The surface this nanobody covers on an HTH domain protein from Halobacterium combines an acidic helix face with neighbouring strands that expose backbone groups and hydrophobic side chains. All structures and binding effects described here come from computation, and none has been measured.

Target sequence: MSQSQLAAPSRTADDDDSDITATGELMQRILDAFDDAECRQILESTDDAALTAGEIADECDLPSSTAYRKIDRLTEAGLLSETLRIRRSGKHVSEYTCTVDDVTLSVSHNGVEATLSCTPTDAGTAGPAQPFAD

Starting nanobody: EVQLLESGGGLVQPGGSLRLSCAASGFSFRFFAMSWVRQAPGKGPEWVSGISGGQGRTYYAASVKGRFTISRDNSKNTLYLQMNSLRAEDTAVYYCARGGSPGISSESVPRGQGTLVTVSS

The predicted pose of the binder on its target:
Amino acid sequence: MSQSQLAAPSRTADDDDSDITATGELMQRILDAFDDAECRQILESTDDAALTAGEIADECDLPSSTAYRKIDRLTEAGLLSETLRIRRSGKHVSEYTCTVDDVTLSVSHNGVEATLSCTPTDAGTAGPAQPFAD
Amino acid sequence: EVQLLESGGGLVQPGGSLRLSCAASGFSFRFFAMSWVRQAPGKGPEWVSGISGGQGRTYYAASVKGRFTISRDNSKNTLYLQMNSLRAEDTAVYYCARGGSPGISSESVPRGQGTLVTVSS
Repeated sequence: MSQSQLAAPSRTADDDDSDITATGELMQRILDAFDDAECRQILESTDDAALTAGEIADECDLPSSTAYRKIDRLTEAGLLSETLRIRRSGKHVSEYTCTVDDVTLSVSHNGVEATLSCTPTDAGTAGPAQPFAD
Repeated sequence: EVQLLESGGGLVQPGGSLRLSCAASGFSFRFFAMSWVRQAPGKGPEWVSGISGGQGRTYYAASVKGRFTISRDNSKNTLYLQMNSLRAEDTAVYYCARGGSPGISSESVPRGQGTLVTVSS
């Protein structure tokens, strides 16, 4: 059952999409990610923060190579979004943030779908996003 | 398999404009940051511009800010670089790369074969 996820969008020039519907291979990537305890841990650590891969590895107590592989899987599944941060040195580093509030699985005669509700890195999330900076 | 194919390079006079394109396939393009990196003859690679995944916030090296515009079309899996007010020092091979900087993946940075931009009178 779909809901009105865009109850109070405060859009900026680069605001995100509200929902993504996934079937087939993308849906399988989403399901595989949620089946993995370490992937879930990464999503939790990035829910209210944008973290580098090193920060994720440290926070989740993962080997660096494992963190990179799972971050790639999560990004391929659309559960993380890769953004850039400029460091004071002038160099750029990738940070990762969880893109979703909810994943809803729906079953019908047309098949199985996963619907991803966007996280308010925009102003799209009304309630739980008040701690987030836009 | 990740594939990136740059196009749109060529010979242009100073002050001219070019638009580079990068066709991407083999990965979930819209969720990854993408960047343009250039390498002038006899020099090391220089990061030029980057764009975040999803919403597509943009970032620029100081040397190109105000002259270059990065953009993406997630429906076409295509990255663009609009280059205006070109200067001789912009002459380089331009590469499309997945991610925001070298080492976005511990294995290797996926990038294309590059497209040559020559700015000359």

Numbering runs sequentially along each chain and follows no antibody scheme. Each mutant edits the baseline, the best binder so far.

## Mutant 1

What comes of S to R at position 28 and A to V at position 33? In CDR1, S28 hydrogen-bonds to target R29 and E76, while A33 touches target E82 and L84.

Computed binding goes down, and both edits are dropped. The binder shifts, V33 adds contact with target T83, and R28 lies against target L26 and E76 without serine's hydrogen bonds. Losing those bonds may explain the decline.

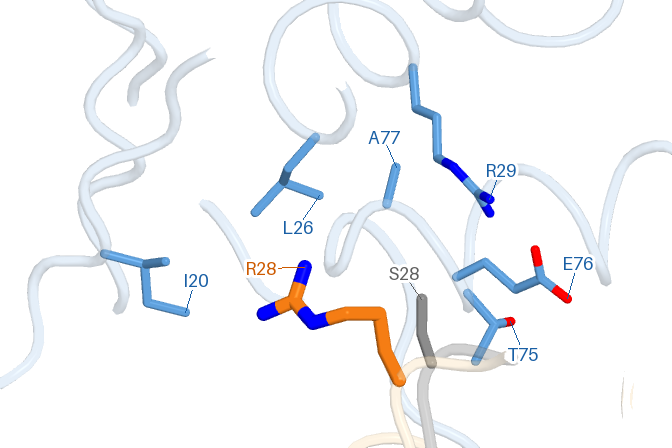
S to R at position 28 near target R29 and E76, with the old side chain gray, the new one orange and target residues blue. Each close-up shows one of several predicted models, with close polar atoms joined by dashes; the text goes by what most predictions agree on, which may be fewer bonds.

## Mutant 2

How does the binder fare with S to G at position 28, R to N at position 98 and S to Y at position 101? S28 bonds to target R29 and E76. In CDR3, R98 forms salt bridges with target D72 and E76, and S101 bonds to the target H92 backbone.

The modelled interface deteriorates sharply, so the baseline stands. No reliable placement emerges, perhaps because glycine lacks serine's hydroxyl and asparagine lacks arginine's charge.

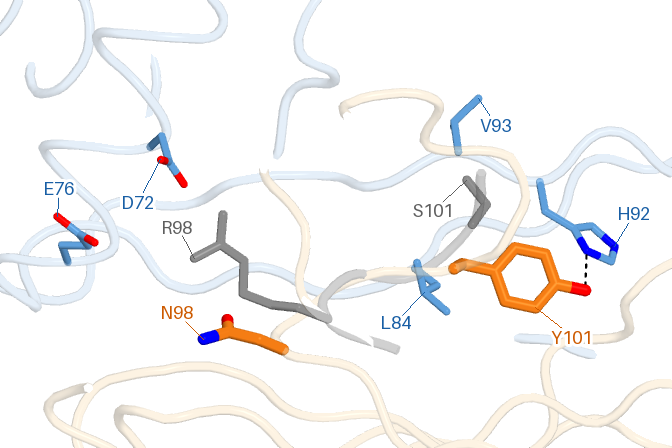
S to Y at position 101 and R to N at position 98, with target D72, E76 and H92.

## Mutant 3

What about S to T at position 28, G to V at position 54 and E to Y at position 107? S28 bonds to target R29 and E76, G54 in CDR2 grazes target S81, and E107 in CDR3 has no steady partner.

Computed binding goes up, making this the baseline. T28 still bonds to both partners, V54 and Y107 make no lasting contact, and a shift brings binder F31 against target E76. Threonine may hold its hydroxyl more rigidly, though no edit is tested alone.

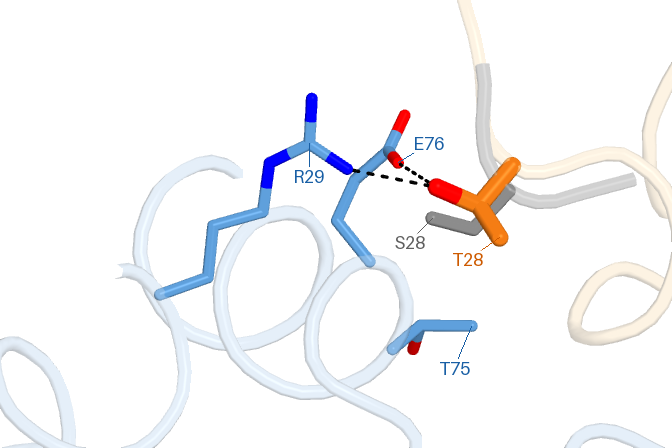
S to T at position 28, with target R29, T75 and E76.

## Mutant 4

What follows from G to F at position 50, Y to R at position 59 and I to R at position 104? G50 skims target L84, Y59 rests on target L84 and I86, and I104 brushes target Y68.

By the model, this mutant is far less likely to bind, and it is discarded. Its placement is uncertain, but added bulk and charge beside the hydrophobic strand patch are plausible causes.

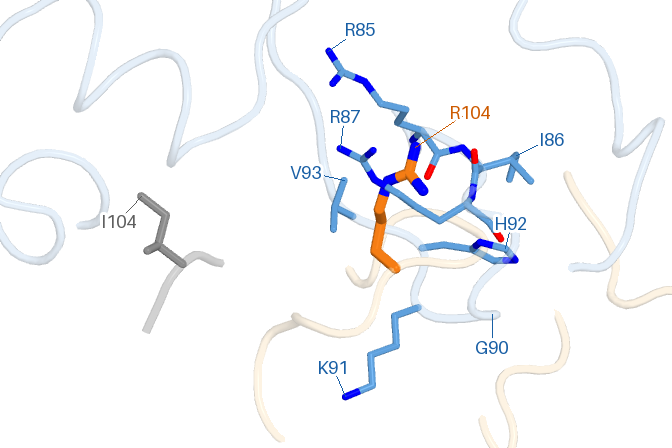
I to R at position 104, overlaid on the baseline pose near target R85, R87 and K91.

## Mutant 5

How do R to D at position 30 and Y to W at position 59 play out? R30 lightly touches target I20 and L26, and Y59 covers target L84 and I86.

The mutant is predicted to bind more weakly, so neither edit stays. D30 meets target P9, while W59 keeps tyrosine's partners and adds target T83. Binder F32 loses target D72 as the pose moves, suggesting that the reversed charge or larger ring disturbs the fit.

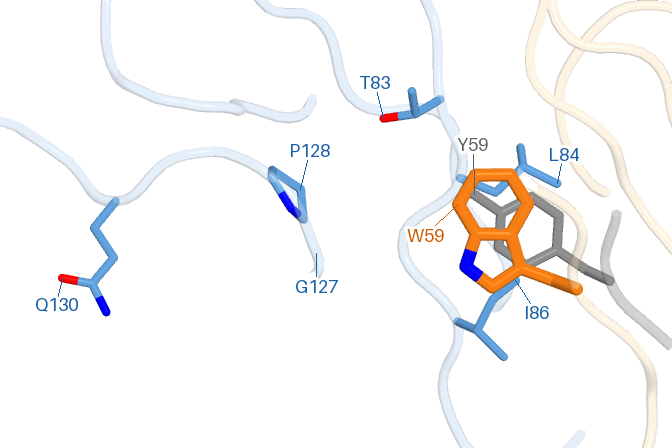
Y to W at position 59, with target T83, L84 and I86.

## Mutant 6

What happens with F to I at position 31, Y to F at position 59 and S to N at position 101? F31 nestles among target I20, L26 and T75 through G78. Y59 contacts target L84 and I86, and S101 touches target V93.

The combination is predicted to be severely damaging and is dropped. With no trustworthy pose, the cause is uncertain, although isoleucine may cover the helix end less well than a flat ring.

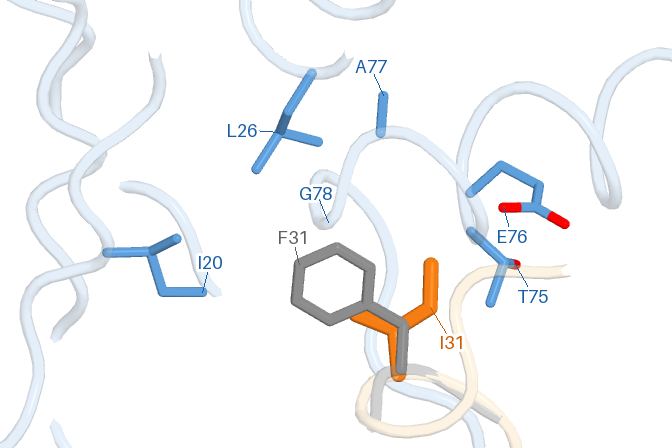
F to I at position 31, overlaid on the baseline pose near target L26, T75 and G78.

## Mutant 7

Where do F to S at position 32, G to N at position 50 and G to T at position 99 lead? F32 lies across target D72, T75 and E76. Both glycines graze target L84, and G99 also skims target E82 and S94.

Computed binding goes down steeply, leaving the baseline in place. The model cannot place this binder convincingly. Serine may leave the helix uncovered, while side chains replacing glycine may crowd the strands.

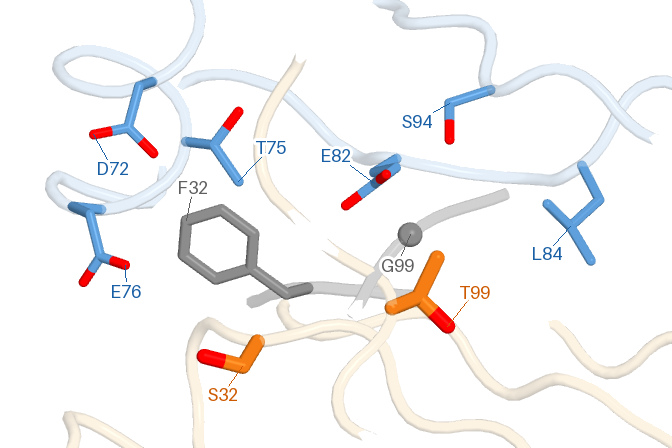
F to S at position 32 and G to T at position 99, with target D72, T75, E82 and L84.

## Mutant 8

What is the effect of T to Y at position 28 and R to A at position 57? T28 bonds to target R29 and E76, while R57 brushes target G124 through G127.

The modelled interface deteriorates, and the edits are set aside. Y28 leans on target L26, A57 has no steady contact, and the binder shifts. As with arginine, a long side chain at 28 appears unable to reproduce the short hydroxyl's bonds.

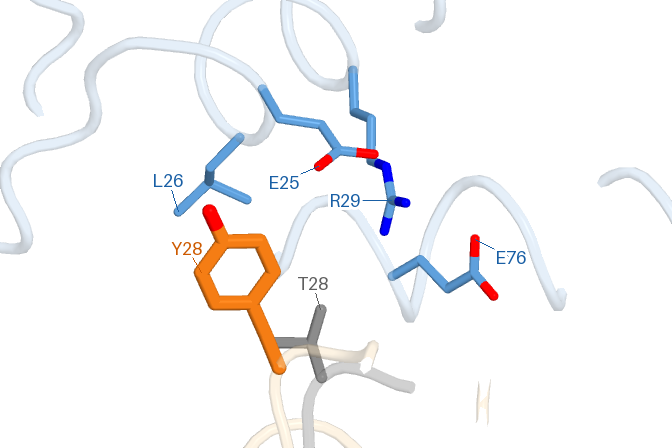
T to Y at position 28, with target L26, R29 and E76.

## Mutant 9

How does the interface respond to F to R at position 32, P to I at position 102 and Y to R at position 107? F32 touches target D72, T75 and E76, while the other two lack stable contacts.

The edits are predicted to be tolerated, with no clear gain, so the baseline stays. R32 forms salt bridges with target D72, E76 and E82, while I102 and R107 remain unengaged. Binder G100 loses its backbone bond to target S94, which may offset the charge pairing.

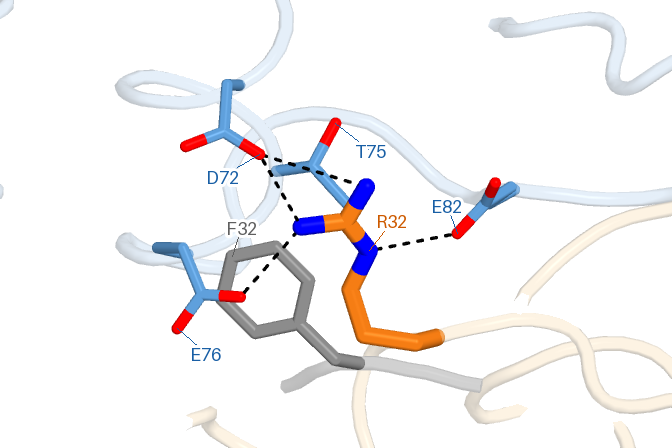
F to R at position 32, with target D72, E76 and E82.

## Mutant 10

What do I to E at position 104 and V to Y at position 109 do? I104 only grazes target Y68, and V109 has no regular partner.

The modelled interface improves, and both edits enter the baseline. Neither new residue touches the target steadily, so direct contacts do not explain the gain. CDR3 may sit better overall, since binder G100, S101 and Y107 now engage target E82, L84 and Y68 respectively, though other contacts are lost.

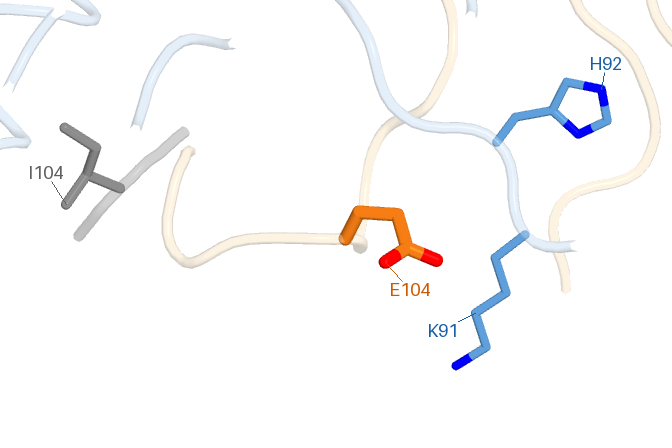
I to E at position 104, with the previous binder overlaid on the new pose near target K91 and H92.

## Mutant 11

What results from F to Q at position 31 and Y to T at position 59? F31 sits against target L26 and T75 through G78, and Y59 against target L84 and H92.

Predicted binding is far weaker, and the mutant is dropped. No dependable pose is found. Smaller polar side chains probably cannot replace the rings' packing, although the two losses cannot be separated.

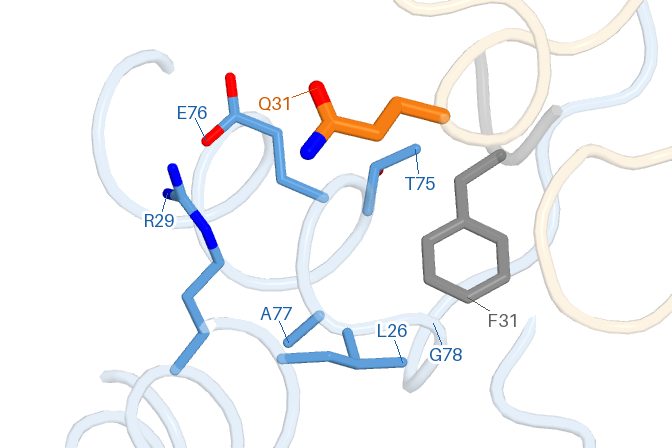
F to Q at position 31, with target L26, T75 and G78.

## Mutant 12

How do T to S at position 28, Q to D at position 55 and S to D at position 101 fare? T28 bonds to target R29 and E76, Q55 skims target D122, and S101 contacts target L84 and H92 through S94.

Computed binding is about the same, so the baseline is kept. S28 retains threonine's partners, D55 brushes target T83, and D101 touches target K91 while bonding backbone to backbone with target H92. Keeping these anchors may explain the tolerance.

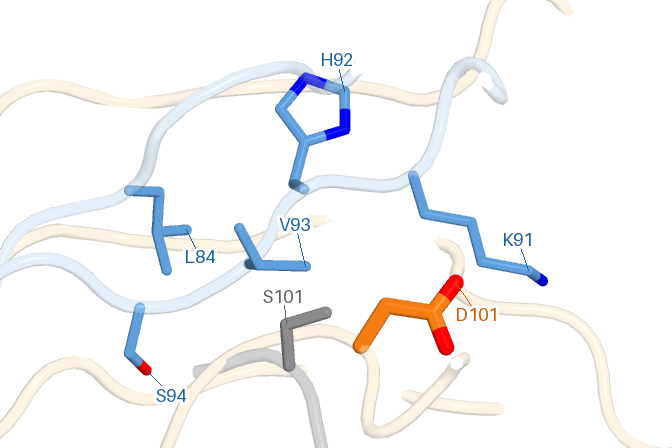
S to D at position 101, with target K91, H92 and S94.

## Mutant 13

What about F to S at position 31, G to F at position 100 and Y to T at position 107? F31 covers target L26 and T75 through G78, the G100 backbone bonds to target E82, and Y107 touches target Y68.

These edits are predicted to be highly damaging and are not kept. The pose is unresolved, but removing two contacting rings and adding bulk at a glycine could each contribute.

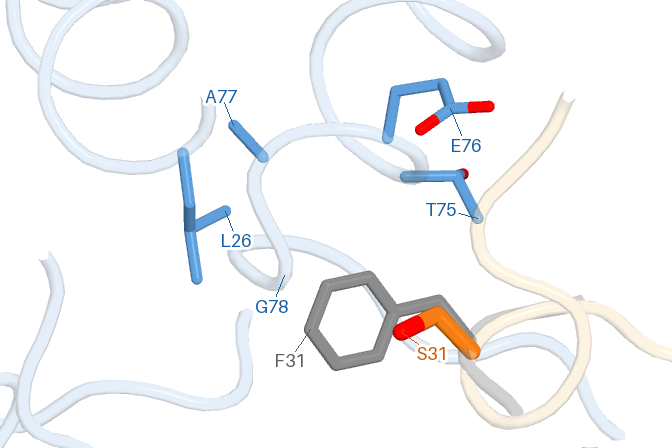
F to S at position 31, overlaid on the baseline pose near target L26, E76 and G78.

## Mutant 14

What comes of F to R at position 32, S to N at position 52 and Q to D at position 55? F32 rests on target T75 and E76, S52 grazes target E82, and Q55 brushes target D122.

This mutant is predicted to bind more tightly and becomes the baseline. R32 forms salt bridges with target D72, E76 and E82. N52 touches target T83 and bonds to the target L84 backbone, while D55 makes no steady contact. R32 and D55 each appeared in neutral mutants, hinting that N52 or the combination matters.

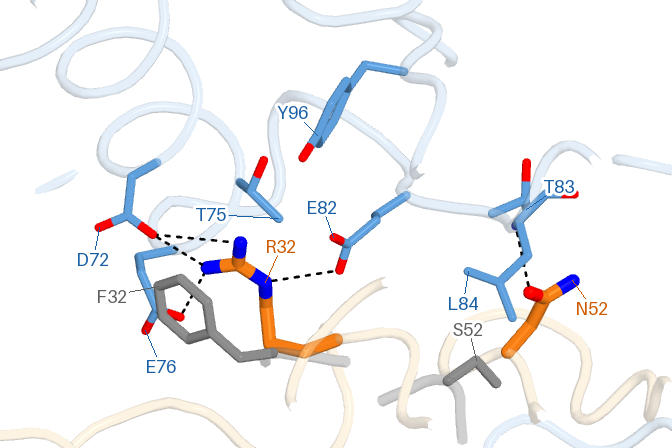
F to R at position 32 and S to N at position 52, with target D72, E76, E82 and L84.

## Mutant 15

What happens with A to R at position 33, Y to V at position 59 and R to K at position 98? A33 fits against target E82 and L84, Y59 against target L84 and I86, and R98 pairs with target D72.

The model finds this mutant much less likely to bind, so the baseline holds. It has no convincing placement. Arginine may overfill alanine's space, while valine and lysine may fall short of their partners.

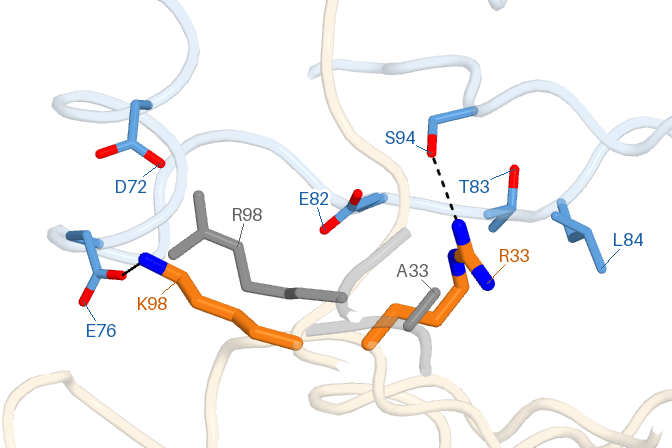
A to R at position 33 and R to K at position 98, with target D72, E82 and L84.

## What the target wants

Mutant 14, which also carries the edits of mutants 3 and 10, is best overall and is predicted to bind far more tightly than the start.

Final sequence: EVQLLESGGGLVQPGGSLRLSCAASGFTFRFRAMSWVRQAPGKGPEWVSGINGVDGRTYYAASVKGRFTISRDNSKNTLYLQMNSLRAEDTAVYYCARGGSPGESSYSYPRGQGTLVTVSS

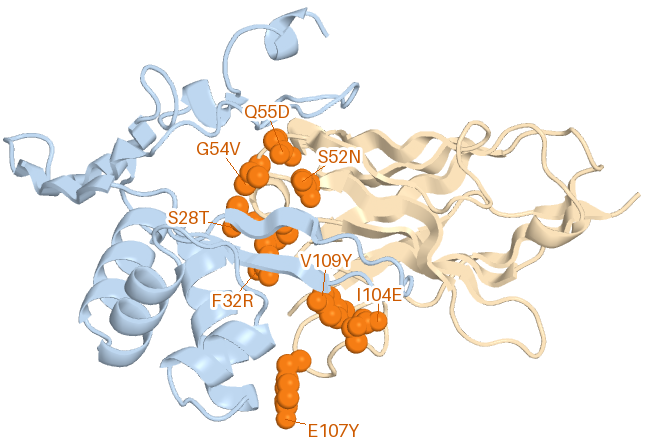
The final complex, with the target pale blue, the binder pale orange and side chains that differ from the start as orange spheres.

Against the helices, the predictions favor serine or threonine at binder position 28 for target R29 and E76, phenylalanine at 31, and arginines at 32 and 98 for the acidic patch around target D72. Along the strands, they favor a small alanine at 33, asparagine at 52 for the target L84 backbone, tyrosine at 59 over target L84 and I86, and a short polar residue at 101 beside target H92. Binder W47, Y107 and Y109 add aromatic contacts.

Because edits came in groups, these preferences are inferences. The predictions disfavor long side chains at 28, loss of the rings at 31 and 59, and replacement of the glycines at 50, 99 and 100.